The target is a two-component system response regulator from Rhodocyclales, and the binder is a nanobody; residues are numbered sequentially along each chain shown.

Target: MSQTKTLTTERGTPLRLLVVVPEQEGESAVERHLARTAAPGCEVIGRAFTETQALHRYFQCVPDVVILDCAVVPEEPARLVGLLKRMAPGSCIIALVGAADSVAACAARALGADAVGLLDDLSGLLDKLAAADTV

Starting nanobody: QVKLEESGGGLVQAGGSLRLSCAASGRTFVRYAMGWFRQTPGKERELVAAIKRIGNTTHYADSVKGRFTISRDNAKSTVYLQMNSLKPEDTAVYYCAAKDTITGERYWGPGTQVTVSS

Co-folded model of the target and the binder:
Amino acid sequence: MSQTKTLTTERGTPLRLLVVVPEQEGESAVERHLARTAAPGCEVIGRAFTETQALHRYFQCVPDVVILDCAVVPEEPARLVGLLKRMAPGSCIIALVGAADSVAACAARALGADAVGLLDDLSGLLDKLAAADTV
Amino acid sequence: QVKLEESGGGLVQAGGSLRLSCAASGRTFVRYAMGWFRQTPGKERELVAAIKRIGNTTHYADSVKGRFTISRDNAKSTVYLQMNSLKPEDTAVYYCAAKDTITGERYWGPGTQVTVSS
């Protein structure tokens, strides 16, 4: 069956994002990137600066996608991926890493991240996930 | 791999209602995009309704908007199509479809006949 890559949408609801990034003043680079490239399709509904905050926020706000900057815990760069997948097997996680072939990237893939890439690739990763999510 | 099995089809009078169910077997139902397609003889299958994995966002063909509702129950690995205000033009074989959002593989059920008499 090859006819139906185009869907008629009744809901224009933005994807609800939880961003997990290192603590800093003001907007993170992740949030600025999203605002510039994906704004009408996405809404940041929560922020977390630690694994504990991320887990709490996840169940509090029930996001569609978690955007994880693996620099949040540099010594255990993808551990949150494993934790979330164990606690919420249906969770959808994009892991942002410093390099495509890094230890962090390999760990994120092994722990089950739905997409792994660089910040500059984020809008493309979201598009790829959305395209894959078409019956 | 997943296997899909539809139920709930049959004969109904115009204006009536039917509820289709699609039971999925397999370990990873939660990561599938799900949908219902229908086909009449001599035509290509057409999408009727879809429900995404991410956000459970729903999409409908224009011809069924407001009358049909798709939903999913991840605990039961089941997708539903509630069909209200049925019309003779809704007569078709209805197929459950699944797409693994990770591998891109698609799966189809054997189909269930819906016949709407006037």

Structures here are computed, and so is the direction of every change in binding; none of it has been confirmed by measurement.

The first variant carries V30G in CDR1 and T57S in CDR2. In the starting design, V30 packs against the target's G90 and T57 against its R11. The pair is a better predicted binder than the start, so both changes are carried forward. The new side chains touch less, not more: G30 only grazes G90, and S57 holds no steady contact. The contacts therefore don't explain the gain.

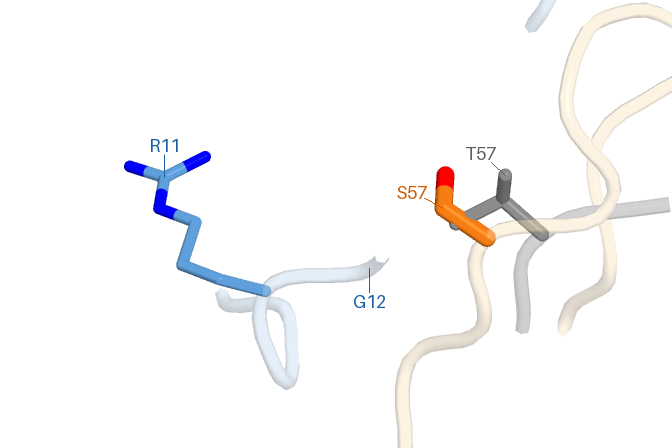
Close-up of T57S beside the target's R11 and G12, with the old side chain gray, the new one orange and the target's residues blue. These views use one predicted model apiece and draw its polar contacts as dashes; the description keeps to bonds found in a majority of the models.

Next come I54T and S57Q, both in CDR2. I54 packs against the target's L15, D64 and C92, and its backbone hydrogen-bonds to D133; S57 has no steady contact. Predicted binding is far poorer, and the incumbent stays. The model finds no reliable placement for this variant, so its new contacts can't be read. One plausible factor is that threonine is more polar than isoleucine and fills a greasy contact less well.

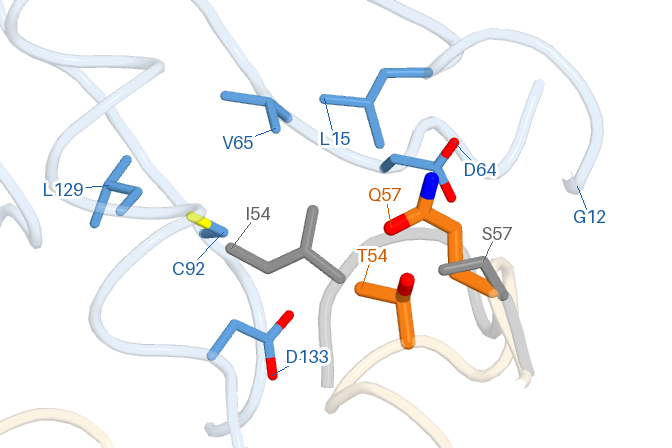
Close-up of I54T and S57Q, laid onto the earlier design's pose, near the target's L15, D64, C92 and D133.

The next variant combines A33S in CDR1 with T101R in CDR3. A33 packs on the target's T134 and V135, while T101 packs on A132 and D133. This one ranks far worse in predicted binding, and neither change is kept. Again no trustworthy pose emerges. Arginine is much larger than threonine and may not fit where T101 sits, but the two changes can't be separated.

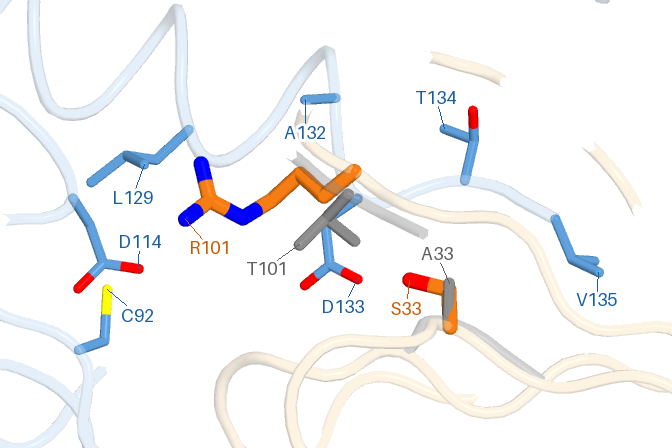
Close-up of T101R and A33S, laid onto the earlier design's pose, near the target's A132, D133, T134 and V135.

M34V in CDR1 is then tried with H59L in CDR2. In the incumbent, M34 brushes the target's V135 and H59 brushes E10. Predicted affinity is essentially unchanged, and the incumbent is retained. V34 still just brushes V135, while L59 now packs on T9. Nearby, L47 packs on L7, Y60 forms a backbone-to-backbone hydrogen bond with T8, and D62 hydrogen-bonds to T8. Against that, K99 loses its hydrogen bond to the backbone of T134, which may offset the gains.

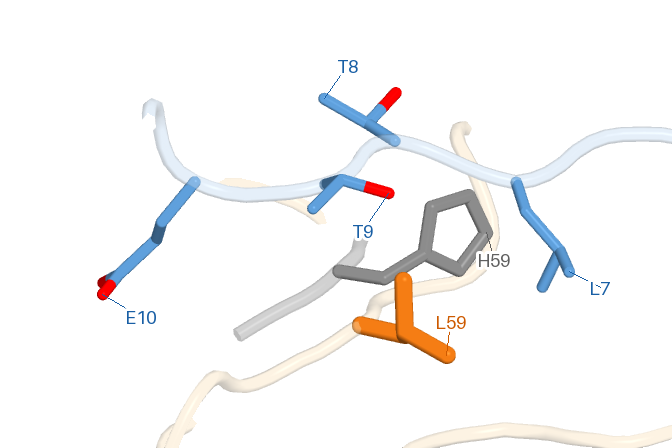
Close-up of H59L near the target's L7, T8, T9 and E10.

CDR2 is changed twice again, with I54L and S57T. I54 still covers the target's L15, D64 and C92, with its backbone bonded to D133, and S57 still lacks a steady partner. The variant is a poorer predicted binder, so the incumbent holds. L54 keeps C92 and the backbone bond to D133 but gives up L15 and D64; T57 skims E10 and G12. The same extra contacts from L47, Y60 and D62 appear as in the previous variant, without a predicted benefit. The loss of packing at 54 might explain the result, though S57T could equally be responsible.

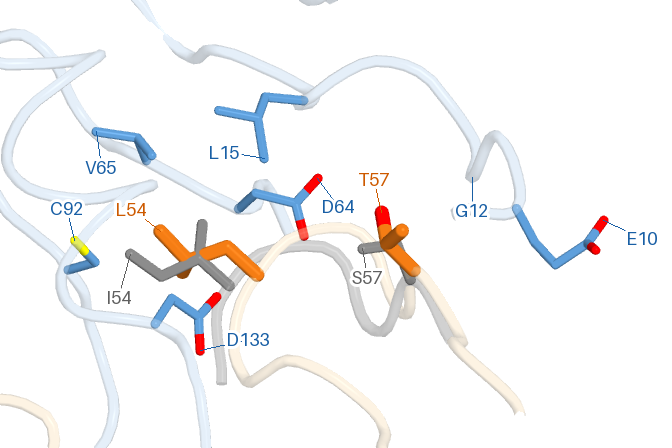
Close-up of I54L and S57T near the target's L15, D64, C92 and D133.

I54L returns, this time alongside M34L. The old residues are as before: I54 against L15, D64 and C92 of the target, M34 brushing V135. Predicted binding is improved, and both leucines join the incumbent. L54 again keeps only C92 and the backbone bond to D133, and L34 brushes V135 much as methionine did. The listed contacts don't account for the gain. They do suggest that the narrower packing of L54 isn't harmful in itself, since it is present here too.

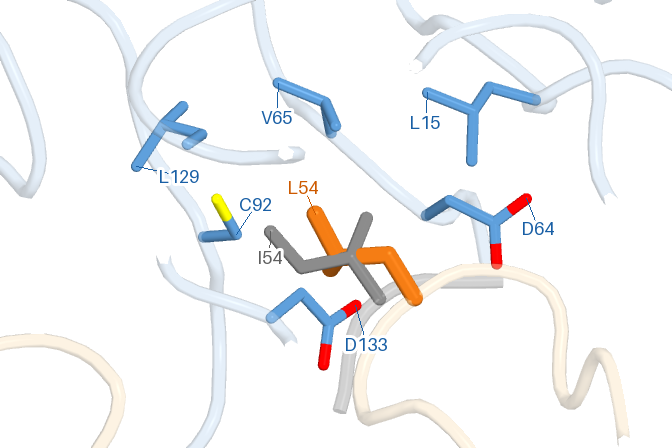
Close-up of I54L near the target's L15, D64, C92 and D133.

With leucine now at 54, the next variant makes L54V and T58Y in CDR2. L54 packs on the target's C92, and T58 lightly touches E10 and R11. The pair ranks worse in predicted binding and is dropped. V54 packs on D64 and C92 and keeps the backbone bond to D133; Y58 packs on E10 and hydrogen-bonds to it. What disappears is the bond from the backbone of G55 to D64. Tyrosine's bulk may disturb this stretch of the loop, although valine could also contribute.

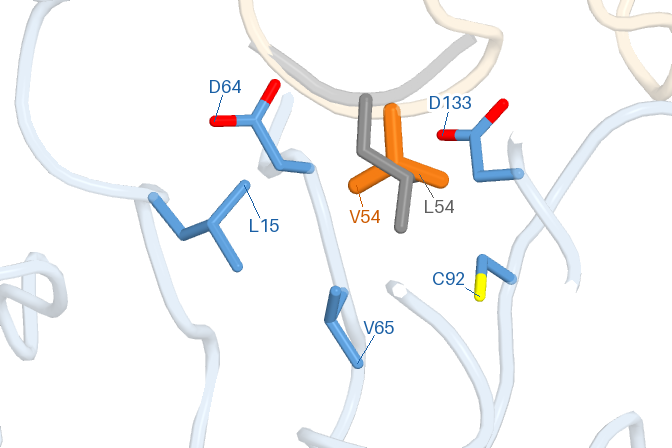
Close-up of L54V near the target's D64, C92 and D133.

T58S in CDR2 is paired with A97G in CDR3. T58 skims the target's E10 and R11, and A97 skims V135. Predicted affinity is far lower, and the incumbent stands. S58 actually gains a backbone-to-backbone hydrogen bond with E10, and G97 still skims V135, but K99 no longer packs on V135. Glycine is more flexible than alanine and may loosen CDR3, though the contacts only hint at this.

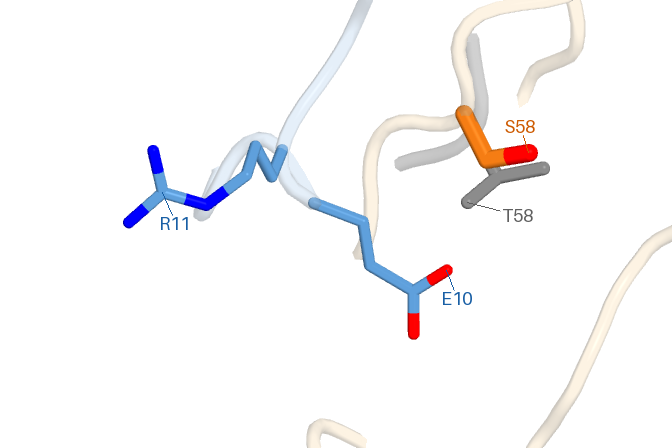
Close-up of T58S near the target's E10 and R11.

L34F in CDR1 and R106Y in CDR3 follow. L34 brushes the target's V135, and the side chain of R106 hydrogen-bonds to the backbone of V135. This is a far poorer predicted binder, and both changes are discarded. Y106 packs on V135, as A50 now does, but A33 loses its packing on T134 and V135, and K99 loses its hydrogen bond to T134. Two large aromatic rings probably crowd this region and displace its smaller neighbors.

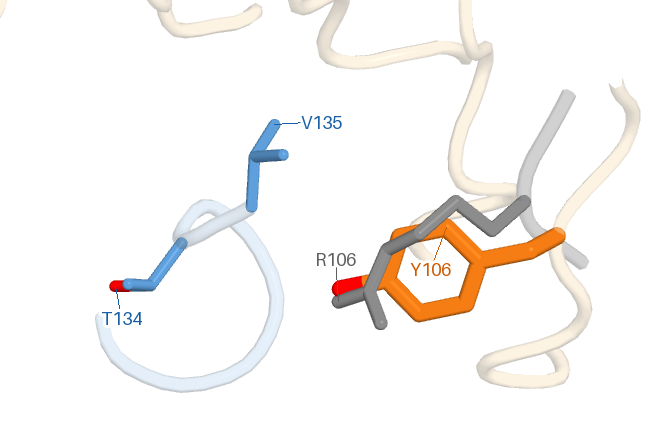
Close-up of R106Y near the target's T134 and V135.

Two tyrosines enter CDR2 together as G55Y and S57Y. In the incumbent, the backbone of G55 hydrogen-bonds to the target's D64, while S57 packs on T9 and its side chain hydrogen-bonds to the backbone of G12. Predicted binding is greatly reduced, so G55 and S57 remain. The model can't place this variant with any certainty. Two bulky rings replacing two of the smallest residues are likely too much for the space, but which one matters more is unknown.

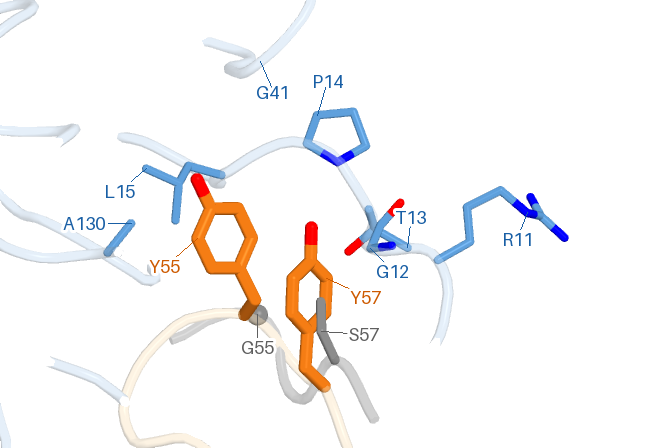
Close-up of G55Y and S57Y near the target's R11, G12, T13 and L15.

A50L in CDR2 is combined with A98Y in CDR3. Both alanines graze the target's V135. The variant ranks far worse in predicted binding, and the incumbent is kept. L50 packs on T134 and V135, L47 and H59 pack on L7, and L54 packs on L129, while Y98 still only grazes V135. In exchange, A33 loses V135, and K99 loses its hydrogen bonds to both the side chain and the backbone of T134. The added bulk seems to win greasy contact at the expense of polar anchoring.

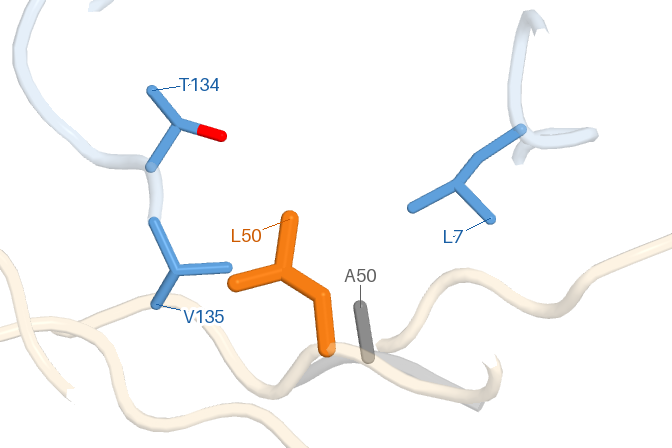
Close-up of A50L near the target's L7, T134 and V135.

N56A in CDR2 and D100E in CDR3 are tested next. Neither N56 nor D100 has a steady contact with the target. The pair is a better predicted binder, and both changes are carried forward. A56 and E100 also lack steady contacts, so nothing at the interface explains the improvement or shows which change matters.

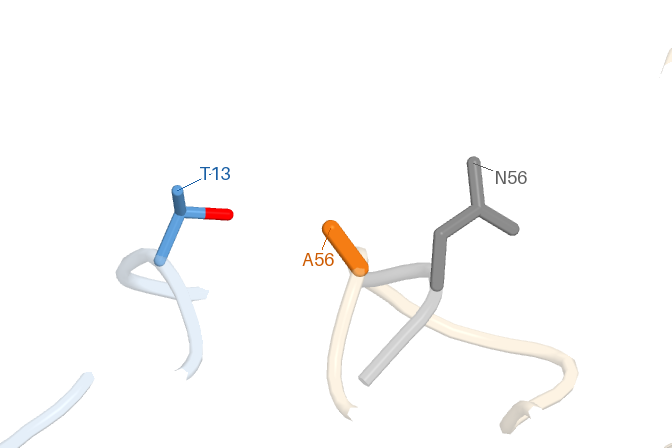
Close-up of N56A near the target's T13.

The next variant puts G30S in CDR1 and R106Q in CDR3. G30 grazes the target's G90, and R106 hydrogen-bonds through its side chain to the backbone of V135. Predicted affinity drops sharply, and the incumbent remains. S30 grazes G90 just as glycine did, whereas Q106 merely touches V135. R27 also loses P89, A33 loses V135, and K99 loses its hydrogen bond to T134. Glutamine is shorter than arginine and uncharged, which may be why the bond at 106 is lost.

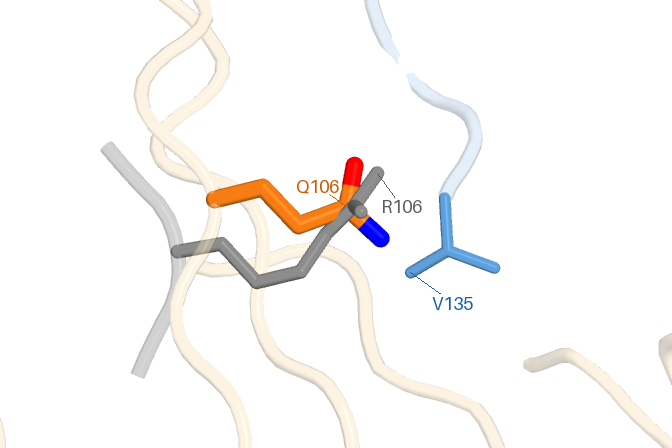
Close-up of R106Q near the target's V135.

R27T in CDR1 is made with K99H in CDR3. The side chain of R27 hydrogen-bonds to the backbone of the target's R86 and M87 and packs on P89. K99 packs on T134 and V135 and hydrogen-bonds to T134 through both that residue's backbone and side chain. Predicted binding is reduced, and the change is not adopted. T27 has no steady contact; H99 keeps T134's backbone and some packing on T134 but loses V135, and T101 comes away from D133. Threonine is probably too short to replace arginine's reach.

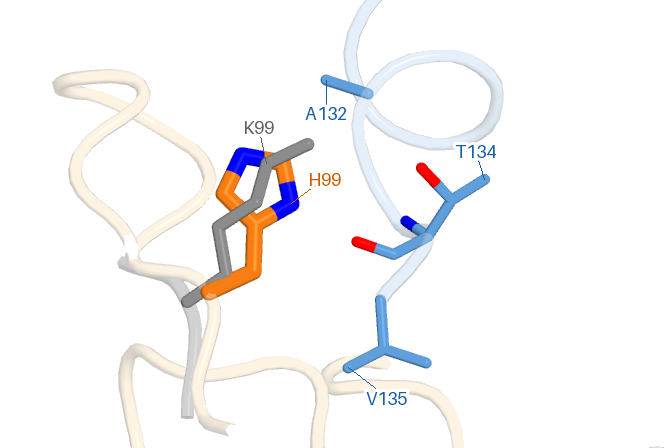
Close-up of K99H near the target's A132, T134 and V135.

R53S and T58D both fall in CDR2. R53 forms a salt bridge with the target's D114, hydrogen-bonds through its side chain to the backbone of G90 and S91, packs on C92, and lies near the like-charged K85; its backbone also bonds to D133. T58 has no steady contact. The variant is a far poorer predicted binder, and the incumbent survives. S53 bonds only to D133, D58 grazes the acidic E10, and the whole pose shifts. R31 takes over the salt bridge to D114, yet R27, K99 and T101 each lose packing. Serine lacks the charge and length to do arginine's job.

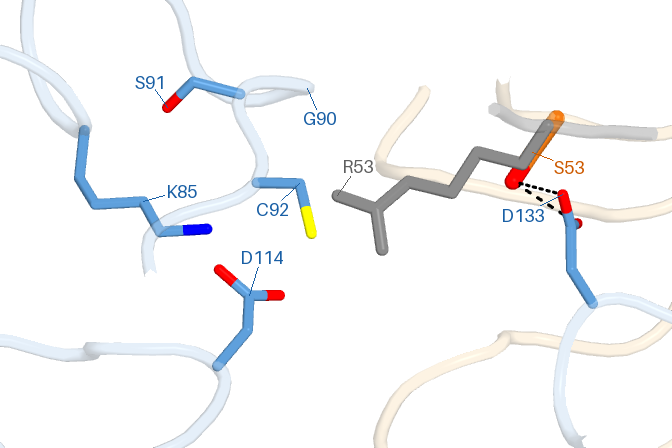
Close-up of R53S near the target's K85, S91, C92, D114 and D133.

A33Y in CDR1 is joined by R53M in CDR2. A33 packs on the target's T134 and V135, and R53 makes the same salt bridge and hydrogen bonds just described. Predicted binding is again far weaker, and both original residues stay. No dependable pose is found. Methionine can't form a salt bridge with D114, and tyrosine is far bulkier than alanine; either could be at fault.

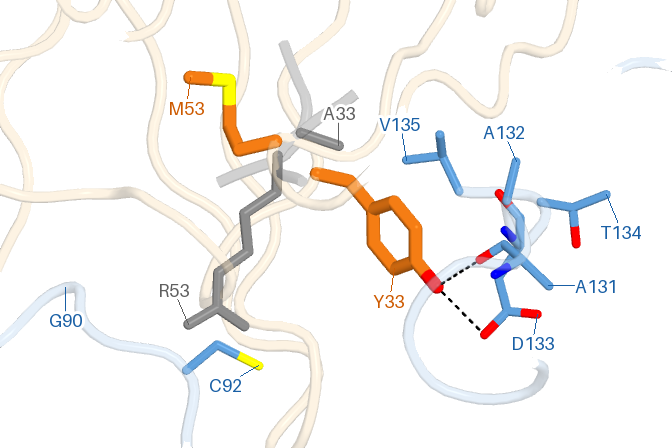
Close-up of R53M and A33Y near the target's C92, D133, T134 and V135.

The overall best is the variant with N56A and D100E, which also carries V30G, T57S, M34L and I54L. It is a far better predicted binder than the starting design, and its modelled interface is confident.

Final nanobody: QVKLEESGGGLVQAGGSLRLSCAASGRTFGRYALGWFRQTPGKERELVAAIKRLGASTHYADSVKGRFTISRDNAKSTVYLQMNSLKPEDTAVYYCAAKETITGERYWGPGTQVTVSS

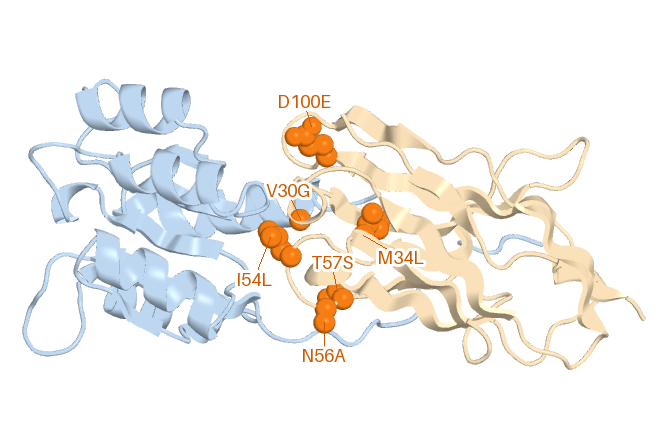
The whole final complex, with the target pale blue, the binder pale orange and the side chains that differ from the start shown as orange spheres.

The predictions favor a binder that reads this target with long basic side chains and small, well-fitted neighbors. At 53, arginine reaches the acidic D114 and the backbone of G90 and S91; serine and methionine there both come with far poorer predictions, each alongside another change. R106, bonded to the backbone of V135, shows the same pattern with tyrosine and glutamine. R27 and K99 hold the edges near P89 and T134, though they were only changed together. Position 54 wants a greasy side chain against C92: leucine is in the best design, while threonine and valine appear only in variants that rank worse.

Small residues are favored at 33, 50, 55 and 57, where every larger replacement sits in a losing pair. Size isn't the whole story, since A33S fails too, in company with T101R. T58 is best left alone, as serine, tyrosine and aspartate all accompany poorer predictions. At 34, leucine is kept and valine looks neutral, but phenylalanine belongs to a losing pair. What to avoid, then, is bulk near V135 and the loss of the arginines' charge and reach. The gains themselves are mostly unexplained by contacts, and because changes came in pairs, each of these lessons remains provisional.